# Editing a nanobody against Cmr5

The target was the CRISPR type III-B/RAMP module-associated protein Cmr5 from Cyclobacteriaceae.

Target sequence (possibly one domain of the protein): MNKRIEQMIPLAFSAVEESQGLVENGAISKQYNGYIASFGASVVLSGMLMSLIYNHRNSTDQHRVRSEKDKSPLFRALFQVVKQYRNDTASQSGDLLAYYQACTDKRLLKSQIMDAAVAIKLVVRTFKLVD

Starting nanobody, numbered sequentially along the chain: QVQLQESGGGLVQAGSSLRLACAATGSKYKLRVMGWYRQAPGKQRGMVAIISIDGNALYADSVKGRFTISRDNAKNTVYLQMNSLKPEDTATYYCHAIETVRVNGPRPPYWYWGQGTQVTVSS

Predicted structure:
Amino acid sequence: MNKRIEQMIPLAFSAVEESQGLVENGAISKQYNGYIASFGASVVLSGMLMSLIYNHRNSTDQHRVRSEKDKSPLFRALFQVVKQYRNDTASQSGDLLAYYQACTDKRLLKSQIMDAAVAIKLVVRTFKLVD
Amino acid sequence: QVQLQESGGGLVQAGSSLRLACAATGSKYKLRVMGWYRQAPGKQRGMVAIISIDGNALYADSVKGRFTISRDNAKNTVYLQMNSLKPEDTATYYCHAIETVRVNGPRPPYWYWGQGTQVTVSS
């Protein structure tokens, strides 16, 4: 296992359990398992910026496609893992998209986001998955 | 400050079992994550098992099916039941804990490590 992913796993447990709307009644919707996997594939195919823009659009209640769950709990957890791993207490960015856009070293941040997504995926799969 | 105290290490023959315990004291917040890491001489410290406050656990592939992590939240204690021990399991075992942060807080979690307990498995 990648050392960065291993260091992120405890952070991912904390972030997943603390993100309001992600764990409900001790379980996680199967859709969130699908969304984190789809995010990883999207970054490979379409790049980080477009992947974050797409998932940011789906986090707003006014623009969410009828059949999709609100993805914001998942992306809040992802953002928390990345910020905590980086020990970044100075950033004023409100979400992962803004954080990525403001970052000067986008290559490193992209790899950290991808490793955090893997850590979250591994953690989500330890929960009971429902739907 | 959180202090972590490991116990239960020792010298055993291959195929034997050991049970490690780690008691945490002095926490101001919930210990959302507790776990075990190990380091053999000449190797990097690696994850063995992690458990959340709700009992969800993740294991390293090398210990799946042989080791079981559990915790007692009332005592802030994490356990590692190690069965079918192999010489490759010989290492110093370190307790690990993360003291929770509030939801929506930007604060990094507080990371804590024990002093370590030696497990030696002879062939």

All structures were computed, and every effect on binding described here comes from a calculated interface score rather than an experiment.

## Candidate 1: D54G + P106H

The binder's D54, in CDR2, held its negative charge close to the target's E17, while P106 in CDR3 only grazed the target's K83. The candidate scored far above the starting design and became the running best.

G54 made a backbone hydrogen bond to E17. H106 rested against the target's loop residue T89 and hydrogen-bonded to its backbone. Relief of charge repulsion and a new loop contact probably both helped, although their shares could not be separated.

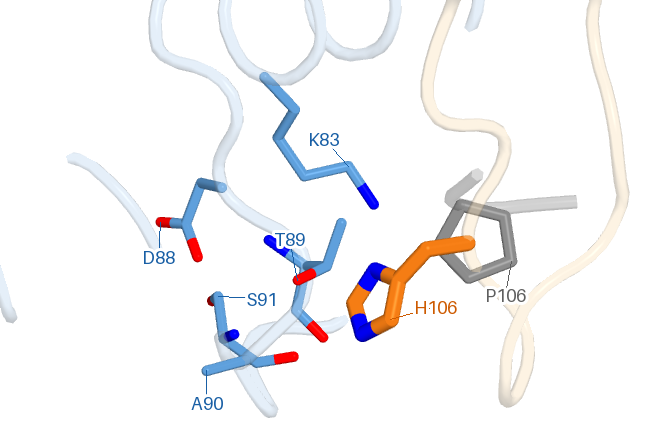
P106H near the target's K83, D88 and T89, with the old side chain in gray, the new one in orange and target residues in blue. These views use one predicted model apiece and draw its polar contacts as dashes; the text counts only contacts that most of the models share.

## Candidate 2: P108I

In the running best, P108 of CDR3 lay against the target's T89. Predicted binding was stronger with isoleucine, and the edit was carried forward.

I108 kept that contact, and the binder's I50 gained one with the target's I9. A branched hydrocarbon may have fitted threonine's methyl group better, or removing proline may have let the loop settle differently.

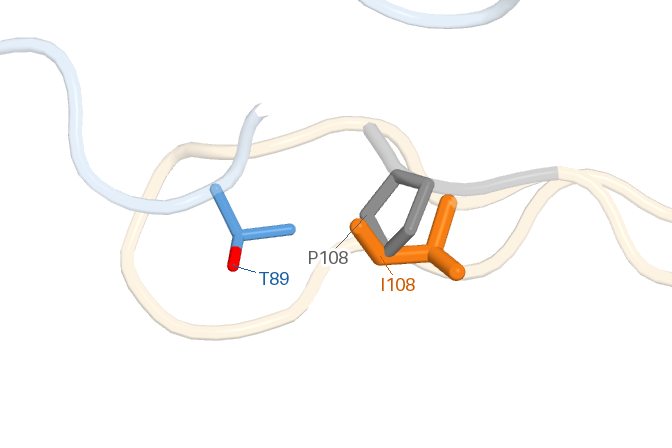
P108I beside the target's T89.

## Candidate 3: L58N + R107T

The binder's L58, in CDR2, touched the target's I9, F13, L122 and T126. R107 in CDR3 formed a salt bridge with the target's E18 and a backbone hydrogen bond to its Q84. This pair was far inferior to the running best by the score.

N58 reached only F13, and T107 kept the backbone bond but lost the salt bridge. Either a polar amide on a largely nonpolar patch or the missing positive charge could have accounted for the drop.

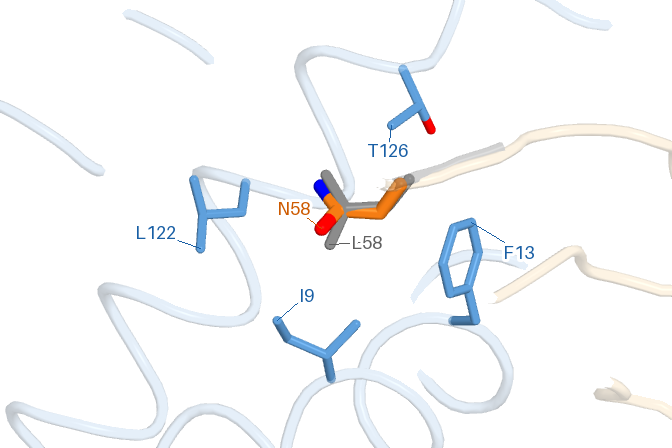
L58N among the target's I9, F13, L122 and T126.

## Candidate 4: N56H

N56 in CDR2 hydrogen-bonded to the backbone of the target's T126 and leaned on both T126 and F127. The edit was predicted to be harmful and was not kept.

Histidine preserved the hydrogen bond and the F127 contact but no longer nestled against T126. The binder's V33 also lost touch with the target's F13 and S14, and its I50 with I9. The bulkier ring may have disturbed the neighboring fit.

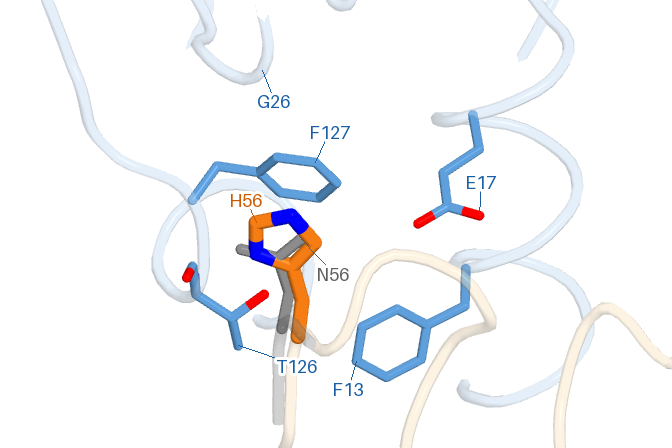
N56H near the target's F13, T126 and F127.

## Candidate 5: L31I + V33A + I98L + R107K

In CDR1, L31 had no steady target contact, while V33 touched the target's P10, F13 and S14. In CDR3, I98 touched P10, and R107 bonded to E18 and Q84. Together the edits scored above the running best, and all were carried forward.

I31 still had no steady partner, and A33 retained only P10. L98 reached both P10 and L11, and K107 kept arginine's bonds while also lying against E18. Elsewhere, the binder's R32, Y37 and I50 gained contacts with the target's S14, E6 and P10, respectively, although N56 stopped leaning on T126. The surfaces may have meshed better overall, but no single edit could be credited.

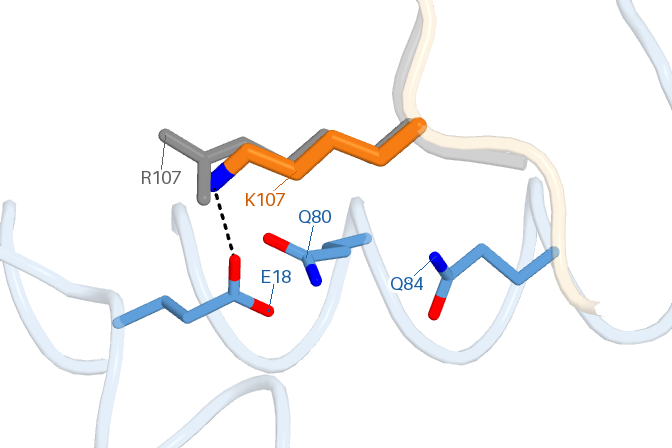
R107K with the target's E18, Q80 and Q84.

## Candidate 6: R32N + L58E

R32 in CDR1 touched the target's S14 and formed a salt bridge with E18, while the binder's L58 covered I9, F13 and T126. Predicted binding was much weaker, so the running best stood.

N32 hydrogen-bonded to S14 and E18 but offered no charge. E58 lost T126 and placed a carboxylate against I9 and F13. Burying a charge beside nonpolar groups is usually costly, and the lost salt bridge may have added to the penalty.

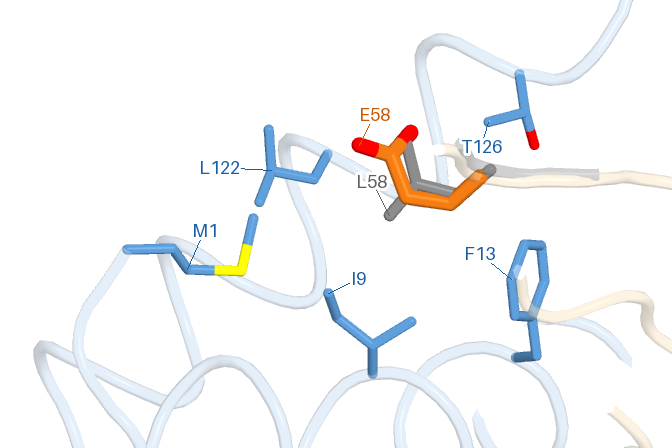
L58E near the target's I9, F13, L122 and T126.

## Candidate 7: T100N

T100 in CDR3 made only glancing contact with the target's S14 and Q84. The candidate scored about level with the running best and was not adopted.

N100 hydrogen-bonded to both residues, and the binder's R32 gained a salt bridge to the target's E17, while I50 lost its contact with P10. Polar groups give up bonds to water when they pair, which may explain why the new bonds brought no net gain.

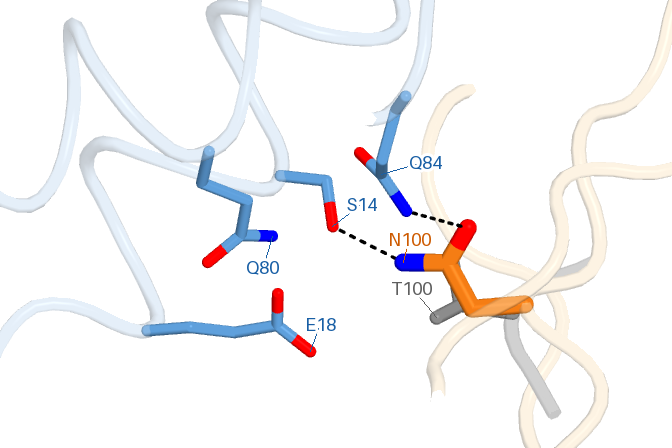
T100N near the target's S14, E18 and Q84.

## Candidate 8: H96I

H96, at the base of CDR3, merely brushed the target's P10. Replacing it was predicted to be very harmful, and histidine stayed.

I96 had no steady target contact, and the binder shifted its pose. Its R32 moved from the target's S14 and E18 toward E17, and its A33 from P10 to F13. The slight original contact did not explain so large a loss; histidine may have supported the binder's own shape.

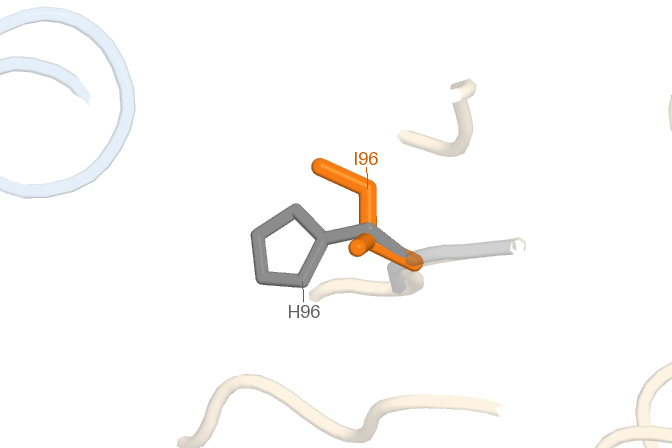
H96I, with the earlier binder laid onto the candidate's pose and no target residue close enough to draw.

## Candidate 9: N56M + L98Y

The binder's N56 bonded to the backbone of the target's T126 and touched F127, while L98 sat against P10 and L11. The candidate fell far below the running best in score.

M56 touched F13, T126 and F127 but could not make asparagine's hydrogen bond. Y98 kept leucine's contacts and added a hydrogen bond to Q84. However, the binder's G54 lost its bond to E17, and Y37 and I50 lost E6 and P10. The larger side chains may have gained local contacts at the expense of the wider fit.

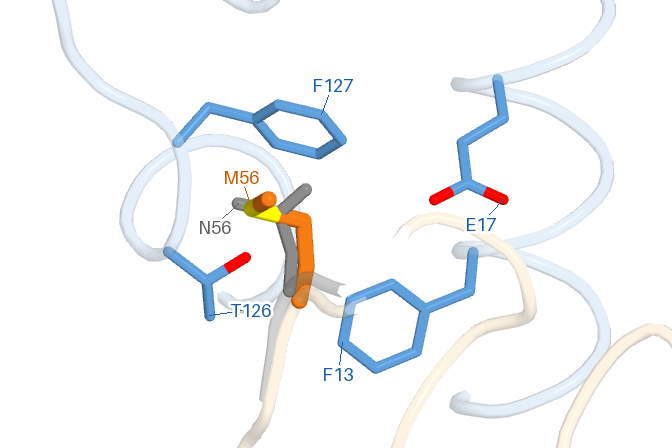
N56M among the target's F13, E17, T126 and F127.

## Candidate 10: I50F + P109E

I50 in CDR2 lay against the target's I9, P10 and F13, and P109 in CDR3 against L11 and Q84. By the score, the result was far inferior to the running best.

F50 touched the same residues as isoleucine. E109 hydrogen-bonded to the target's S14 but abandoned proline's contacts and brought a negative charge near E18. Repulsion and the loss of L11 were plausible causes, though crowding by phenylalanine could not be excluded.

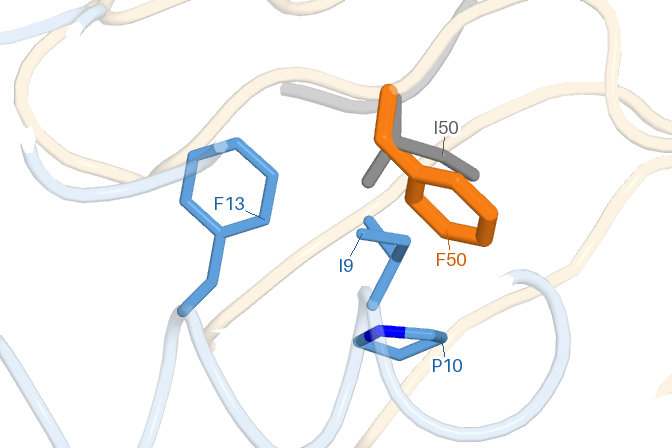
I50F against the target's I9, P10 and F13.

## Candidate 11: S52P + R102L

S52 in CDR2 touched the target's F13 and hydrogen-bonded to E17, and R102 in CDR3 formed a salt bridge with E18. With these edits, predicted binding was far weaker, and neither was retained.

P52 touched F13 and T126 but had no hydroxyl for E17, while L102 found no steady partner. The pose shifted, with the binder's R32 again moving toward E17. Losing polar links to both glutamates probably mattered, and proline may also have strained CDR2.

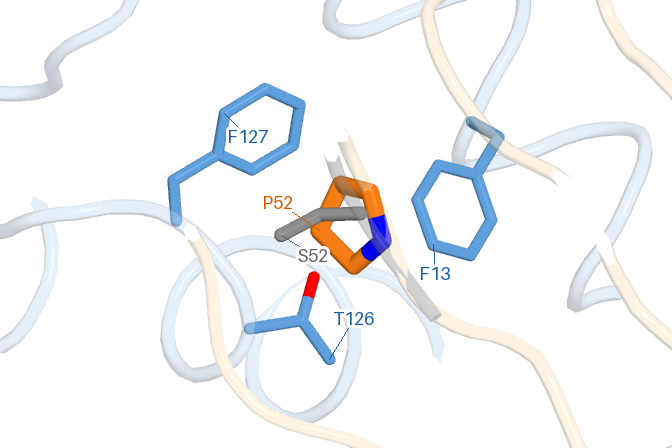
S52P near the target's F13, T126 and F127, with the earlier binder laid onto the candidate's pose.

## Candidate 12: A57Y

A57 in CDR2 sat at the fringe of the target's F13 and T126. The edit was predicted to be harmless but offered no advantage, so the running best was unchanged.

Y57 remained just as peripheral, and the binder's Y37 lost its contact with the target's E6. The new ring probably pointed away from the interface.

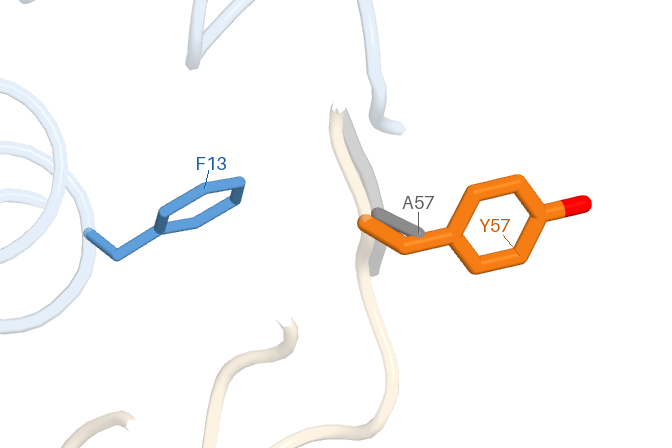
A57Y near the target's F13.

## Candidate 13: R32K

The binder's R32 lay against the target's S14 and E18 and formed a salt bridge with the latter. Lysine left predicted binding essentially unchanged, and arginine was retained.

K32 kept the S14 contact and the salt bridge, though it lay less closely along E18. This suggested that positive charge mattered more here than arginine's particular shape.

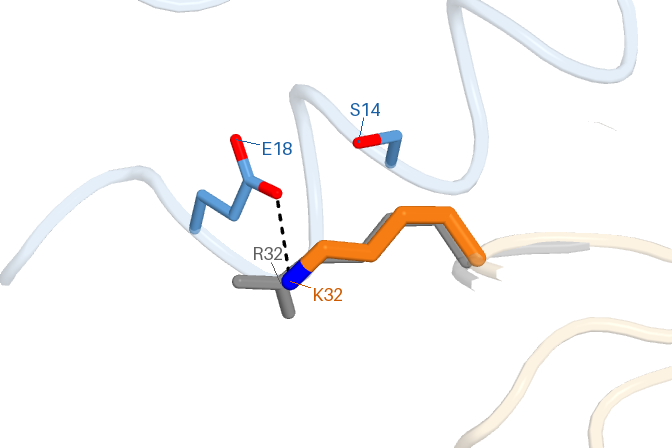
R32K beside the target's S14 and E18.

## Candidate 14: A57W + L58A

The binder's A57 skimmed the target's F13 and T126, whereas its neighbor L58 sat firmly against both and against I9. This candidate scored far below the running best and was set aside.

W57 stayed peripheral, and A58 reached only F13. Since tyrosine had been tolerated at position 57, shortening L58 was the likelier cause, although tryptophan was not tested alone. Nonpolar character at position 58 apparently needed sufficient reach as well.

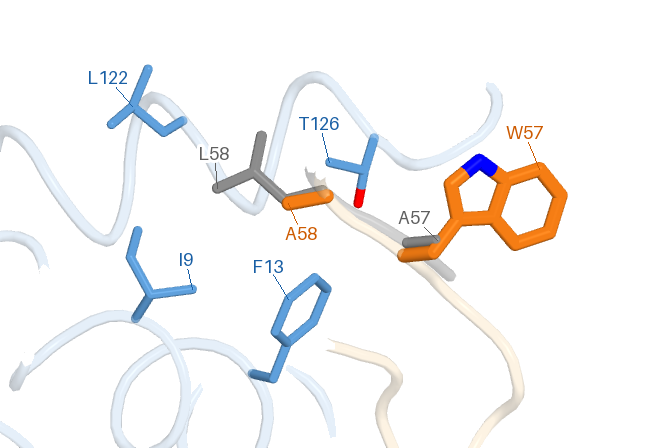
L58A + A57W near the target's I9, F13, L122 and T126.

## Candidate 15: I53K

I53 in CDR2 had only marginal contact with the target's E17. The score hardly moved, and the edit was not taken forward.

K53 was equally marginal and formed no salt bridge, while the binder's K107 lay less closely against the target's E18. Merely placing a positive charge near a glutamate seemed insufficient.

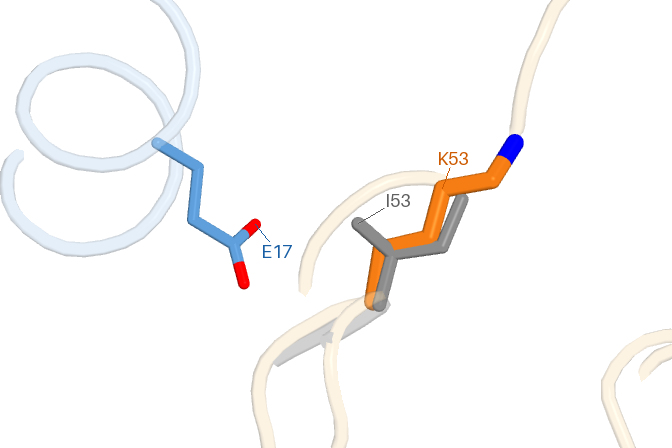
I53K near the target's E17.

## Candidate 16: N56I + L98G + K107Y + P109E

The binder's N56 engaged the target's T126 and F127, and L98 engaged P10 and L11. K107 bonded to E18 and Q84, and P109 touched L11 and Q84. The combination was far inferior by the score and was discarded.

The binder could not be placed reliably, so its new contacts were unknown. The edits removed a hydrogen-bonding amide, a nonpolar side chain and a positive charge while adding a negative one, which may have undermined several parts of the interface at once.

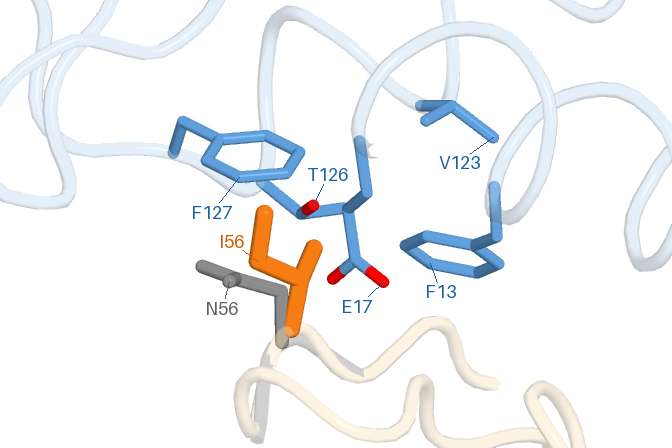
N56I near the target's F13, T126 and F127, with the candidate laid onto the earlier design's pose.

## Candidate 17: S52V + L98I

The binder's S52 touched the target's F13 and bonded to E17, while L98 spanned P10 and L11. Predicted binding became much weaker, leaving the running best in place.

V52 kept F13 but lost the hydrogen bond, and I98 reached only P10. The binder's R32 also drew back from the target's S14 and E18. Isoleucine had occupied position 98 in earlier running bests, so the missing hydroxyl was a plausible contributor, but the effects were not isolated.

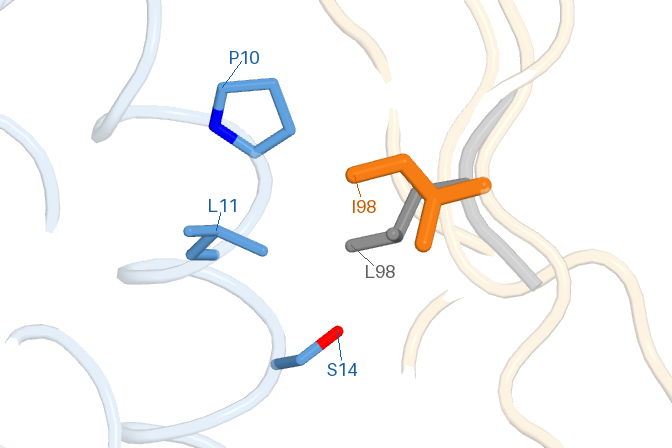
L98I with the target's P10, L11 and S14.

## Candidate 18: A57N + L98Y + K107N + I108S

The binder's A57 bordered the target's F13 and T126, and L98 touched P10 and L11. K107 bonded to E18 and Q84, and I108 rested on T89. These edits were jointly predicted to be very harmful, and none was kept.

N57 remained peripheral, N107 lost lysine's bonds, and S108 only grazed T89. Y98 added an S14 contact and a hydrogen bond to Q84, but the binder's Y37, I50 and G54 lost the same interactions as in candidate 9. That repetition suggested tyrosine disturbed the fit, probably compounding the losses at positions 107 and 108.

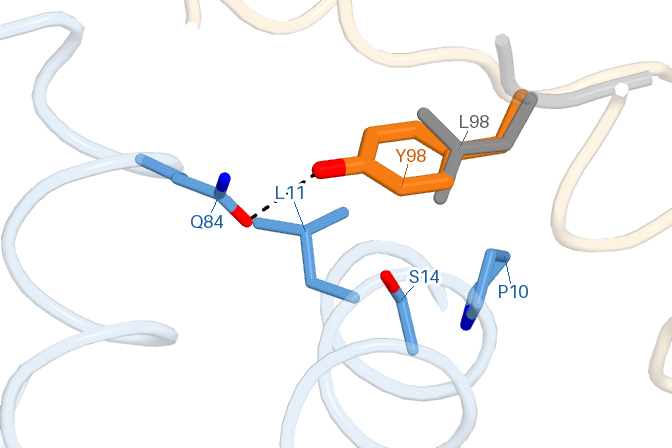
L98Y among the target's P10, L11, S14 and Q84.

## The final design and what the target wants

Candidate 5 was the best overall. It carried L31I + V33A + D54G + I98L + P106H + R107K + P108I, scored far above the starting design and had a confidently predicted interface.

Final sequence: QVQLQESGGGLVQAGSSLRLACAATGSKYKIRAMGWYRQAPGKQRGMVAIISIGGNALYADSVKGRFTISRDNAKNTVYLQMNSLKPEDTATYYCHALETVRVNGHKIPYWYWGQGTQVTVSS

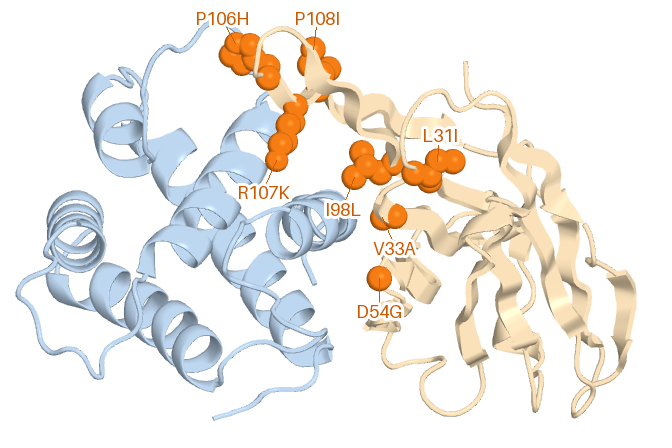
The final complex, with the target in pale blue, the binder in pale orange and side chains that differ from the start as orange spheres.

The predictions favored medium-sized nonpolar side chains over the target's helical patch of I9, P10, L11 and F13. The binder's I50, L58 and L98 supplied these, supported by A33, P109 and W111, while framework residues 37, 44, 45 and 47 met the target's K3 and E6. Every candidate that replaced L58 or L98 scored far lower, though always with other edits present.

Around the target's E17 and E18, the predictions favored hydrogen-bond donors and well-placed positive charge. The binder's S52 and the backbone of G54 served E17, while R32, R102 and K107 paired with E18, and lysine did about as well at position 32. At the edges, the preferred arrangement had the binder's N56 bonded to the target's T126 backbone, and H106 and I108 against T89.

The predictions argued against acidic residues near the two glutamates, small or polar residues at binder position 58, and the loss of H96 despite its slight contact. Extra bulk at position 57, charge at 53 and hydrogen bonds at 100 brought no predicted benefit.